Redesigning a minibinder against a cytochrome b5 heme-binding domain

The binder covers a patch of short helices and loops on a cytochrome b5 heme-binding domain-containing protein from Symbiodiniaceae. The surface is rich in aromatic side chains, with valines, a proline and several polar and charged residues among them. The binder, 66 residues long, meets it mainly with its second helix.

Target sequence: MGWFQRARESLFSVTGISTVCLFAASWFLATDLIRDYLAAKRASARRALEDQMRVQPRVWSAHELAPFDGSDPSKPILIGVDGEVFNVWRGRDFYGSNGPYGMFAGKDATRYFAKQVVTLEEDDGKDLTEEEKDNMKSWKEFLRYKYDFAGTLA

Starting binder: MDLKAKVKEMIEELARRARKNGGKVSGKEVFQLFRMLEQLQDENDFGFSDFSPEELDAIKLIARAQ

This is the structural model for those sequences.
């Protein structure tokens, strides 16, 4: 009598554990699939937005850069450094209006990078020293590596 | 020490100097931090969402403390 009841209770316990394991496995699989799907969808949306922000290389004046200062989220963000223009929209967390480098966006930023300053109020306008040119060129090479080329500055 | 740890340590140090009465941070150090932040973003698709609000405030403080 007792061993029949223990066997029946063991079968119910095994069935209960098996059911819980199946739900747990299904939940892990479902959450993995959902996470992968959402990641792929975010990546696709990001690529589409990046394509929308592409700029054909051209010759720019400093004045023509002004609208591309991050104030309009539908436009790319452009900076000028050492006669070259870069599309820094991928770095919009930094170069956007609320970013720590927002002062560089939409302008010729050569002297900011050369002098390593966030304001030019005390800038004397004199020719850059060799050290200042080296600073600026180091930054230009970094920007060229990281960001898309958008042309030259007239 | 990895780049993320270096960046967070540098933020703490520079923010501490900027918060002192009349404290300043050299432009060279500010731009070194900027470059390291950009490298960190590039390596990990890392964004400002990966910093605490206190760290974001510190970065902005450092940028203005020249």
């Amino acid at each position: 009598m007792g061993w029949f009841q223990r066997a029946r209770e063991s079968l119910f316990s095994v069935t209960g554990i098996s059911t819980v394991c199946l739900f747990a496995a299904s939940w892990f699989l479902a959450t993995d699939l959902i996470r992968d799907y959402l990641a792929a969808k975010r990546a696709s949306a990001r690529r589409a937005l990046e394509d929308q922000m592409r700029v054909q290389p051209r010759v720019w004046s400093a004045h023509e850069l002004a609208p591309f200062d991050g104030s309009d989220p539908s436009k790319p963000i452009l900076i000028g450094v050492d006669g070259e223009v870069f599309n820094v929209w991928r770095g919009r967390d930094f170069y956007g209006s609320n970013g720590p480098y927002g002062m560089f966006a939409g302008k010729d930023a050569t002297r900011y990078f050369a002098k390593q300053v966030v304001t030019l109020e005390e800038d004397d306008g004199k020719d850059l020293t060799e050290e200042e040119k080296d600073n600026m060129k180091s930054w230009k090479e970094f920007l060229r590596y990281k960001y898309d080329f958008a042309g030259t500055l007239a | 020490m990895d780049l993320k740890a270096k960046v967070k340590e540098m933020i703490e140090e520079l923010a501490r100097r900027a918060r002192k009465n009349g404290g300043k941070v050299s432009g060279k150090e500010v731009f070194q931090l900027f470059r390291m932040l950009e490298q960190l973003q590039d390596e990990n698709d890392f964004g400002f969402s990966d910093f605490s609000p206190e760290e974001l405030d510190a970065i902005k403080l450092i940028a203005r403390a020249q």

All structures and outcomes here are computed predictions, with no affinity measurements behind them. Each variant carries one or two swaps in the binder and is compared with the running best, initially the starting design.

E38→Q is predicted to boost binding. On the binder's second helix, the glutamate lies against the target's F94, Y95 and F142, hydrogen bonds to Y95 and Y147, and forms a salt bridge with K146. Glutamine keeps the aromatic contacts and both tyrosine bonds, while the binder's D42 takes over the salt bridge and its Q41 loses a bond to K146. A neutral amide is probably cheaper to bury among rings than a carboxylate. This variant becomes the running best.

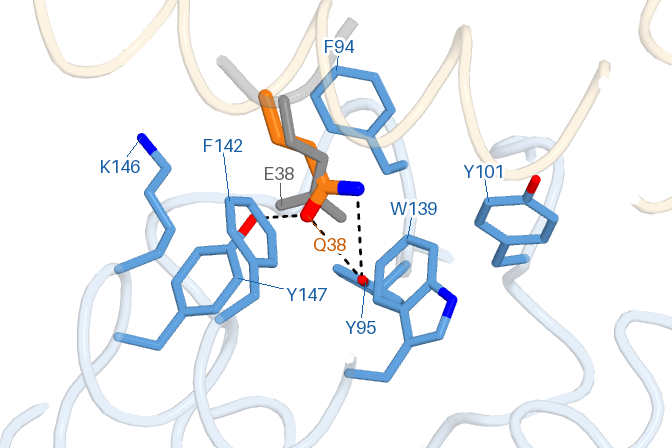
E38→Q, with the old side chain gray, the new one orange and target residues, including Y95, K146 and Y147, blue. The close-ups each come from a single predicted structure, whose polar contacts are dashed; the description keeps to bonds found in a majority of the models.

Q38→H is expected to reduce affinity. Histidine still hydrogen bonds to the target's Y147 but loses Y95, and the binder's R35 lets go of the target's S138. The rigid ring may be unable to reach both tyrosines as the flexible amide does. Q38 stays.

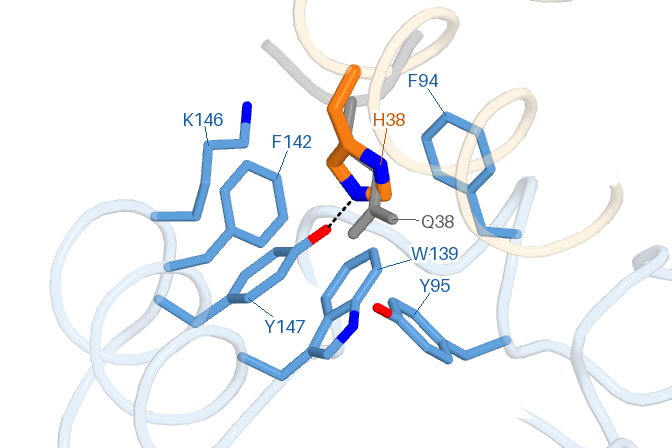
Q38→H beside the target's F94, Y95, F142 and Y147.

Together, L37→M and Q39→I are predicted to boost binding. Both second-helix positions keep their partners, 37 on the target's F94 and 39 on its F142, and the binder's Q38 now also rests against the target's K146. A closer fit to the rings is plausible, but the contacts change too little to explain the gain or credit either swap. Both join the running best.

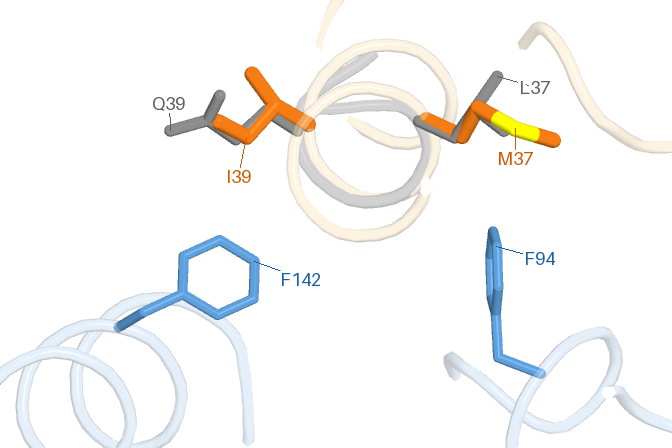
L37→M and Q39→I with the target's F94 and F142.

With F34→S and M37→I, affinity is expected to fall. The binder's F34 spans the target's F94, P100 and Y101. Serine adds a hydrogen bond to Y101 but gives up P100, while isoleucine still touches F94. The lost ring surface may outweigh the new bond, although isoleucine, a poorer helix former than methionine, could share the blame. Neither is kept.

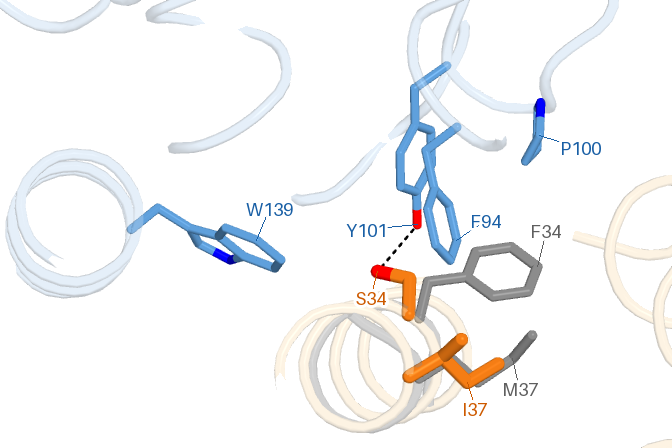
F34→S and M37→I near the target's F94, P100 and Y101.

The pair F31→L and D42→E is predicted to diminish binding sharply. The binder's F31 sits in a pocket formed by the target's Y101, F104, F113, Q116, V117 and W139. Leucine gains a backbone-mediated hydrogen bond to Y101 but no longer reaches F113 or V117. Further along the helix, E42 only grazes the target's R90 and K146, without the salt bridge D42 makes. Either loss could matter, and both swaps are dropped.

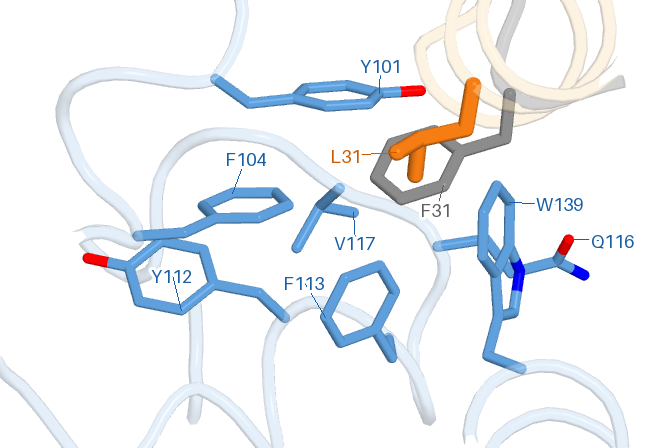
F31→L among the target's Y101, F104, F113, V117 and W139.

Q32→E with I39→E is expected to leave affinity about the same. Binder position 32 has no lasting contact with the target in either form. Glutamate at 39 still leans on the target's F142, though the binder's Q38 loses its packing against K146. Position 39 apparently need not be hydrophobic. The running best is unchanged.

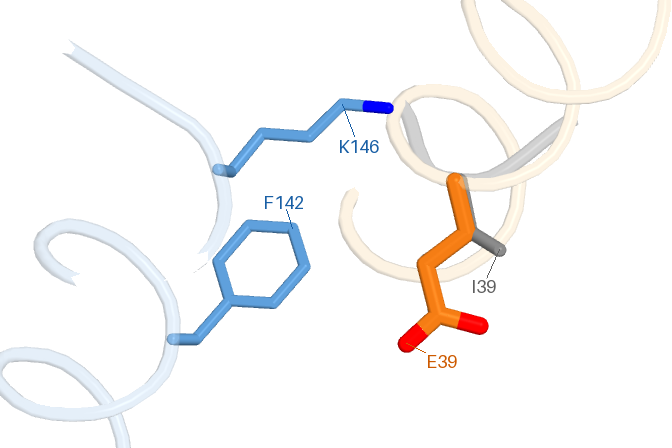
I39→E next to the target's F142 and K146.

For R35→W and I39→V, predicted binding holds roughly steady. The binder's R35 hydrogen bonds to the target's S138 and stretches across W139 and F142. Tryptophan loses the bond but covers the same residues, and valine at 39 keeps F142. A broad ring may make up for the missing polar contact. Neither swap is carried forward.

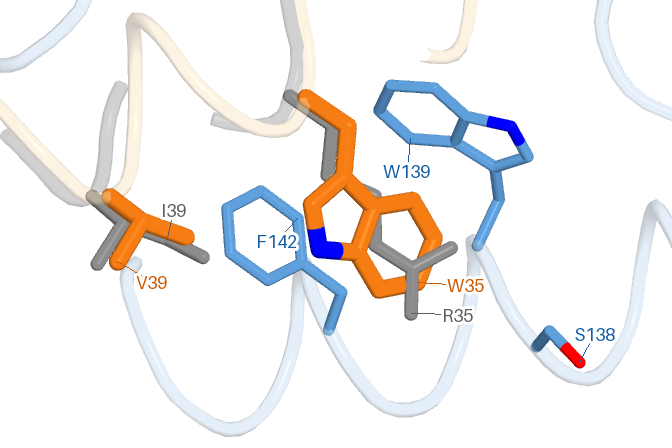
R35→W and I39→V against the target's S138, W139 and F142.

F31→H is predicted to diminish binding. Histidine retains the target's Y101, Q116, V117 and W139 but loses F104 and F113. Its smaller, more polar ring likely suits this oily pocket less well, so the binder keeps F31.

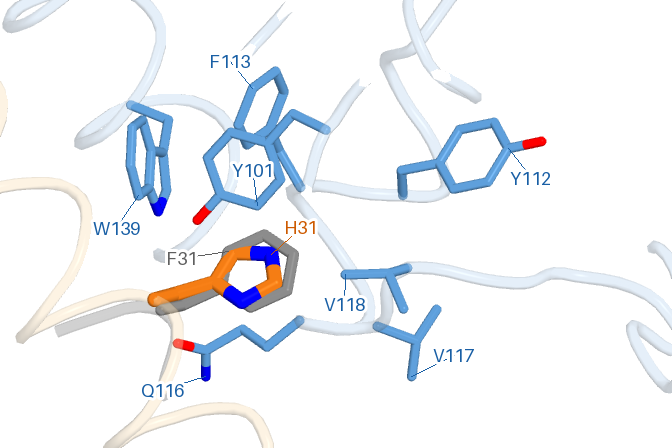
F31→H with the target's Y101, F113, Q116, V117 and W139.

A large drop in affinity is expected from R35→K and Q66→K. Lysine at 35 still touches the target's W139 and gains a backbone-mediated bond to Y101, but loses S138 and F142. At the binder's C-terminus, K66 rests on the target's V118 just as glutamine does. The lost coverage at 35 is the likelier cause, suggesting that positive charge alone is not enough, but the swaps are not separated. Both are discarded.

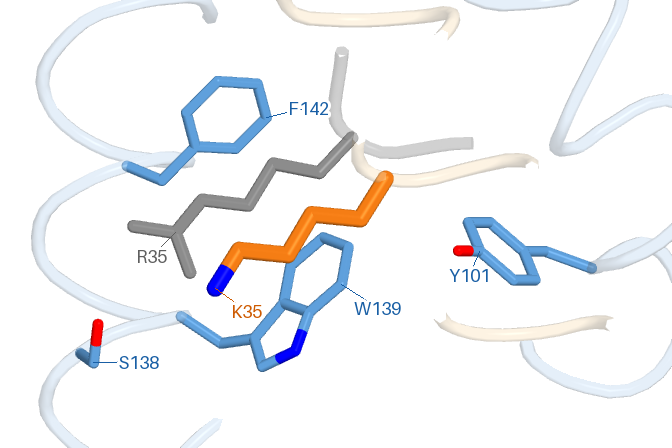
R35→K near the target's Y101, S138, W139 and F142.

F31→E is predicted to diminish binding severely. The variant cannot be placed on the target with any confidence, so there are no new contacts to interpret. Trading the ring for a carboxylate in the pocket lined by the target's F104, F113 and W139 would presumably bury a charge without a partner. The swap is rejected.

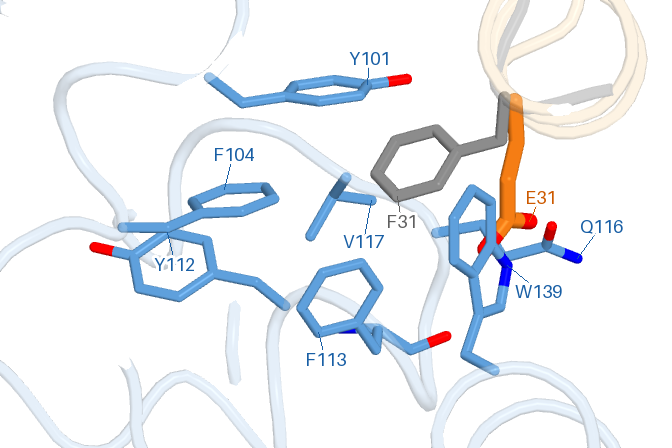
F31→E, laid onto the earlier design's pose, with the target's F104, F113 and W139.

Q38→F is expected to reduce affinity greatly. Phenylalanine touches the target's Y95, Y101, W139 and F142, but cannot make glutamine's hydrogen bonds to Y95 and Y147. The binder shifts, and its F34 comes off the target's F94. Aromatic as the surroundings are, this spot seems to need a slender side chain with a polar tip. Q38 remains.

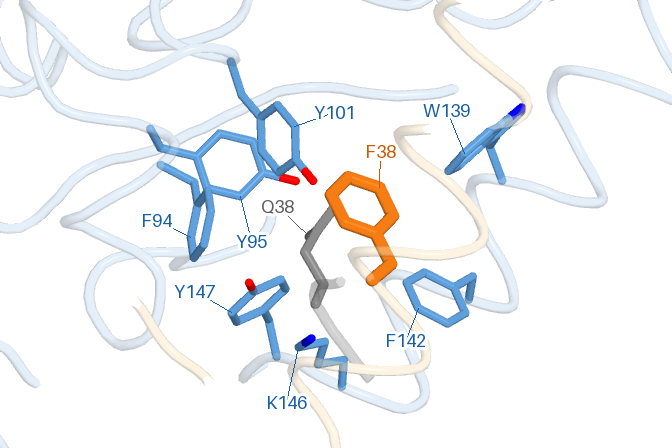
Q38→F among the target's Y95, Y101, W139, F142 and Y147.

V30→A and K60→Y are expected to enhance affinity. Neither position makes much contact: 30 skims the target's Y101 before and after, and Y60, on the third helix, just brushes N98, where lysine had no steady partner. Elsewhere, the binder's F48 and A63 settle onto the target's P100, and its Q66 hydrogen bonds to that proline's backbone. The gain may come indirectly, from better seating on this loop, and cannot be assigned to one swap. The running best takes both.

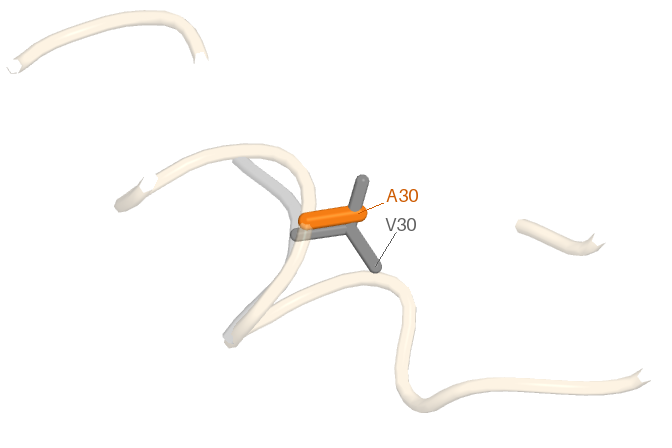
V30→A, with no target residue close enough to be drawn.

M37→Q makes little difference to predicted binding. Glutamine lies on the target's F94 as methionine does. The binder's F34 trades the target's P100 for Y95, F104 and F113, and its Q66 loses the bond to P100, with no clear net effect. Position 37 seems to tolerate a polar tip, but M37 is retained.

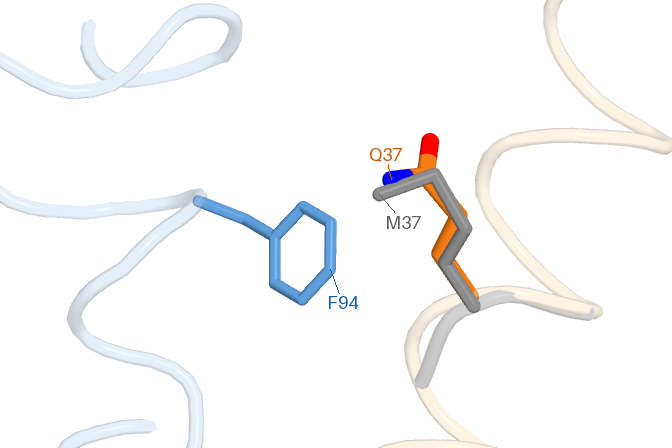
M37→Q beside the target's F94.

Combining A30→R with F31→A is predicted to diminish binding steeply. Alanine leaves the pocket at 31 nearly empty, with only a faint touch on the target's Q116, and arginine merely grazes Q116 and V117. The pose moves, taking the binder's F34 off the target's P100 and its Q38 off Y95. Removing the ring is the probable cause, given the single swaps at 31, though arginine may contribute. Neither is adopted.

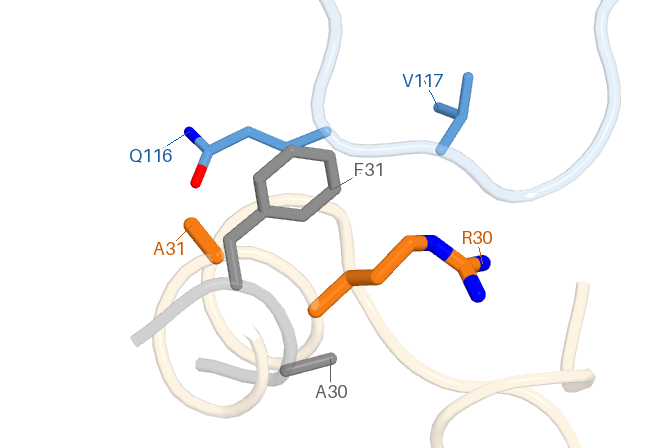
F31→A and A30→R near the target's Q116 and V117, with the old binder laid onto the new pose.

Under K28→Y and F31→I, expected affinity falls heavily. No reliable pose emerges. In the running best, K28 hardly meets the target's Q116 while F31 fills its pocket, so suspicion falls mainly on the isoleucine. It is hydrophobic, but its short, branched shape probably cannot stand in for a flat ring. Both swaps are set aside.

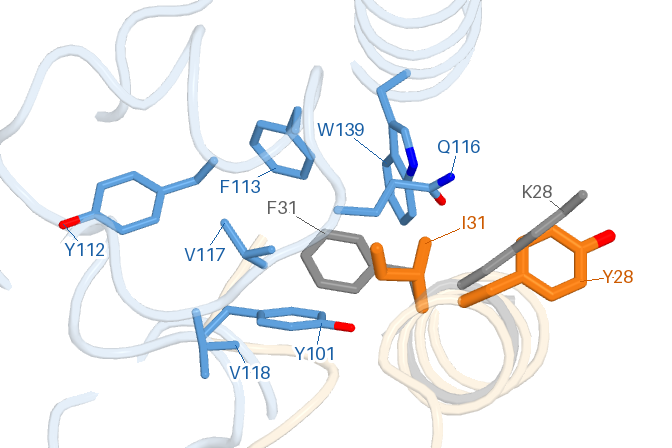
F31→I and K28→Y, laid onto the earlier design's pose, with the target's Y101, F113, Q116 and W139.

R35→I is expected to reduce affinity by a wide margin. Isoleucine keeps only the target's W139, losing S138 and F142, and the binder's F48 and Q66 lose hydrogen bonds to the target's D93 and P100. The variants with arginine or tryptophan at 35 cover S138 through F142, while those with lysine or isoleucine do not, so reach and breadth seem to count for more than charge. R35 stays.

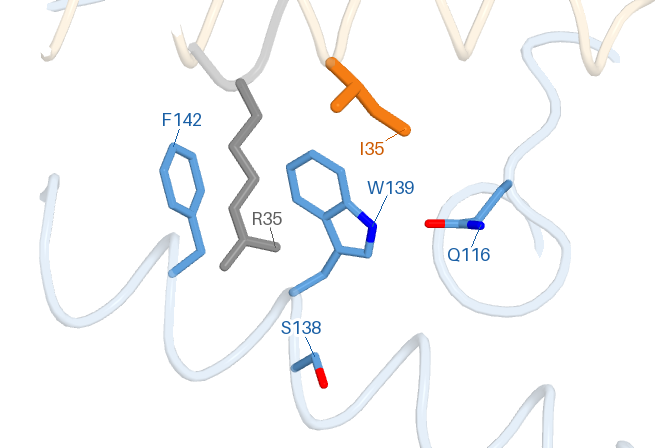
R35→I with the target's S138, W139 and F142.

Q38→M with F48→M is predicted to diminish binding. Methionine at 38 packs widely, adding the target's W139 and Y147, and makes a backbone-mediated bond to K146, but forfeits both tyrosine hydrogen bonds. In the binder's loop, M48 keeps the target's D93, F94 and P100 but loses the backbone bond to D93. Extra packing apparently fails to repay the lost bonds, though either swap could be responsible. Neither is kept.

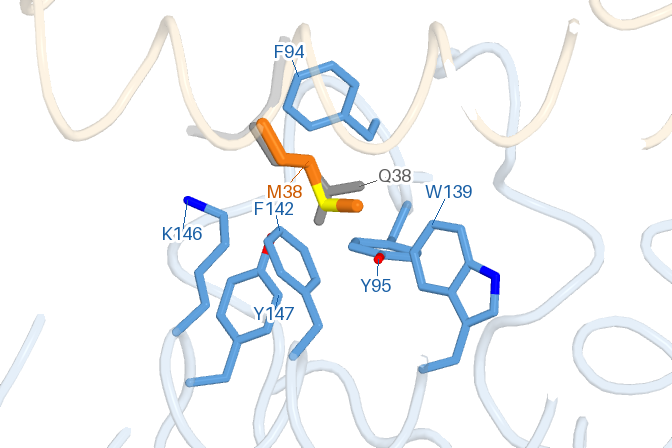
Q38→M among the target's F94, Y95, W139, F142 and Y147.

The best design overall carries V30→A, L37→M, E38→Q, Q39→I and K60→Y. Its interface is modelled with confidence, and it is predicted to bind far better than the starting design.

Final binder: MDLKAKVKEMIEELARRARKNGGKVSGKEAFQLFRMMQILQDENDFGFSDFSPEELDAIYLIARAQ

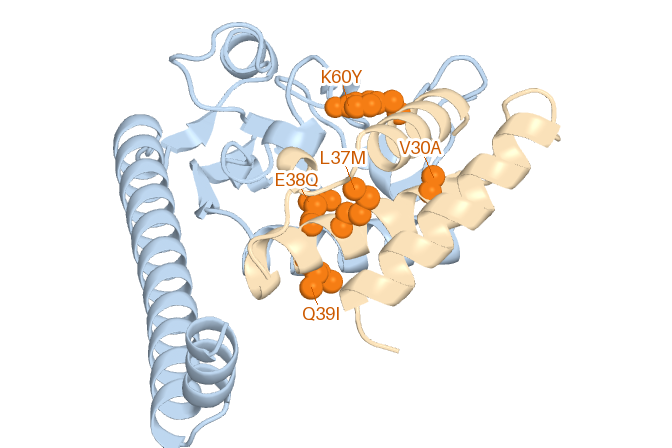
The whole final complex, with the target pale blue, the binder pale orange and side chains that differ from the start as orange spheres.

The predictions favor a binder built around positions 31, 35 and 38 of its second helix. Position 31 calls for phenylalanine, filling the target's pocket around F104, F113 and W139. Position 35 needs a long, broad side chain, arginine or perhaps tryptophan, spanning the target's S138, W139 and F142. Position 38 does best with glutamine, neutral yet able to hydrogen bond to the target's Y95 and Y147.

The supporting positions are less certain, because their swaps come in pairs. The predictions lean toward keeping the binder's F34 and F48 against the target's F94 and P100, D42 paired with the target's R90 and K146, and A30 with Y60 to accompany the seating on P100. Binder positions 37 and 39 accept both polar and nonpolar side chains. They argue against smaller, aliphatic or charged residues at 31, lysine or isoleucine at 35, and anything at 38 that gives up a tyrosine hydrogen bond.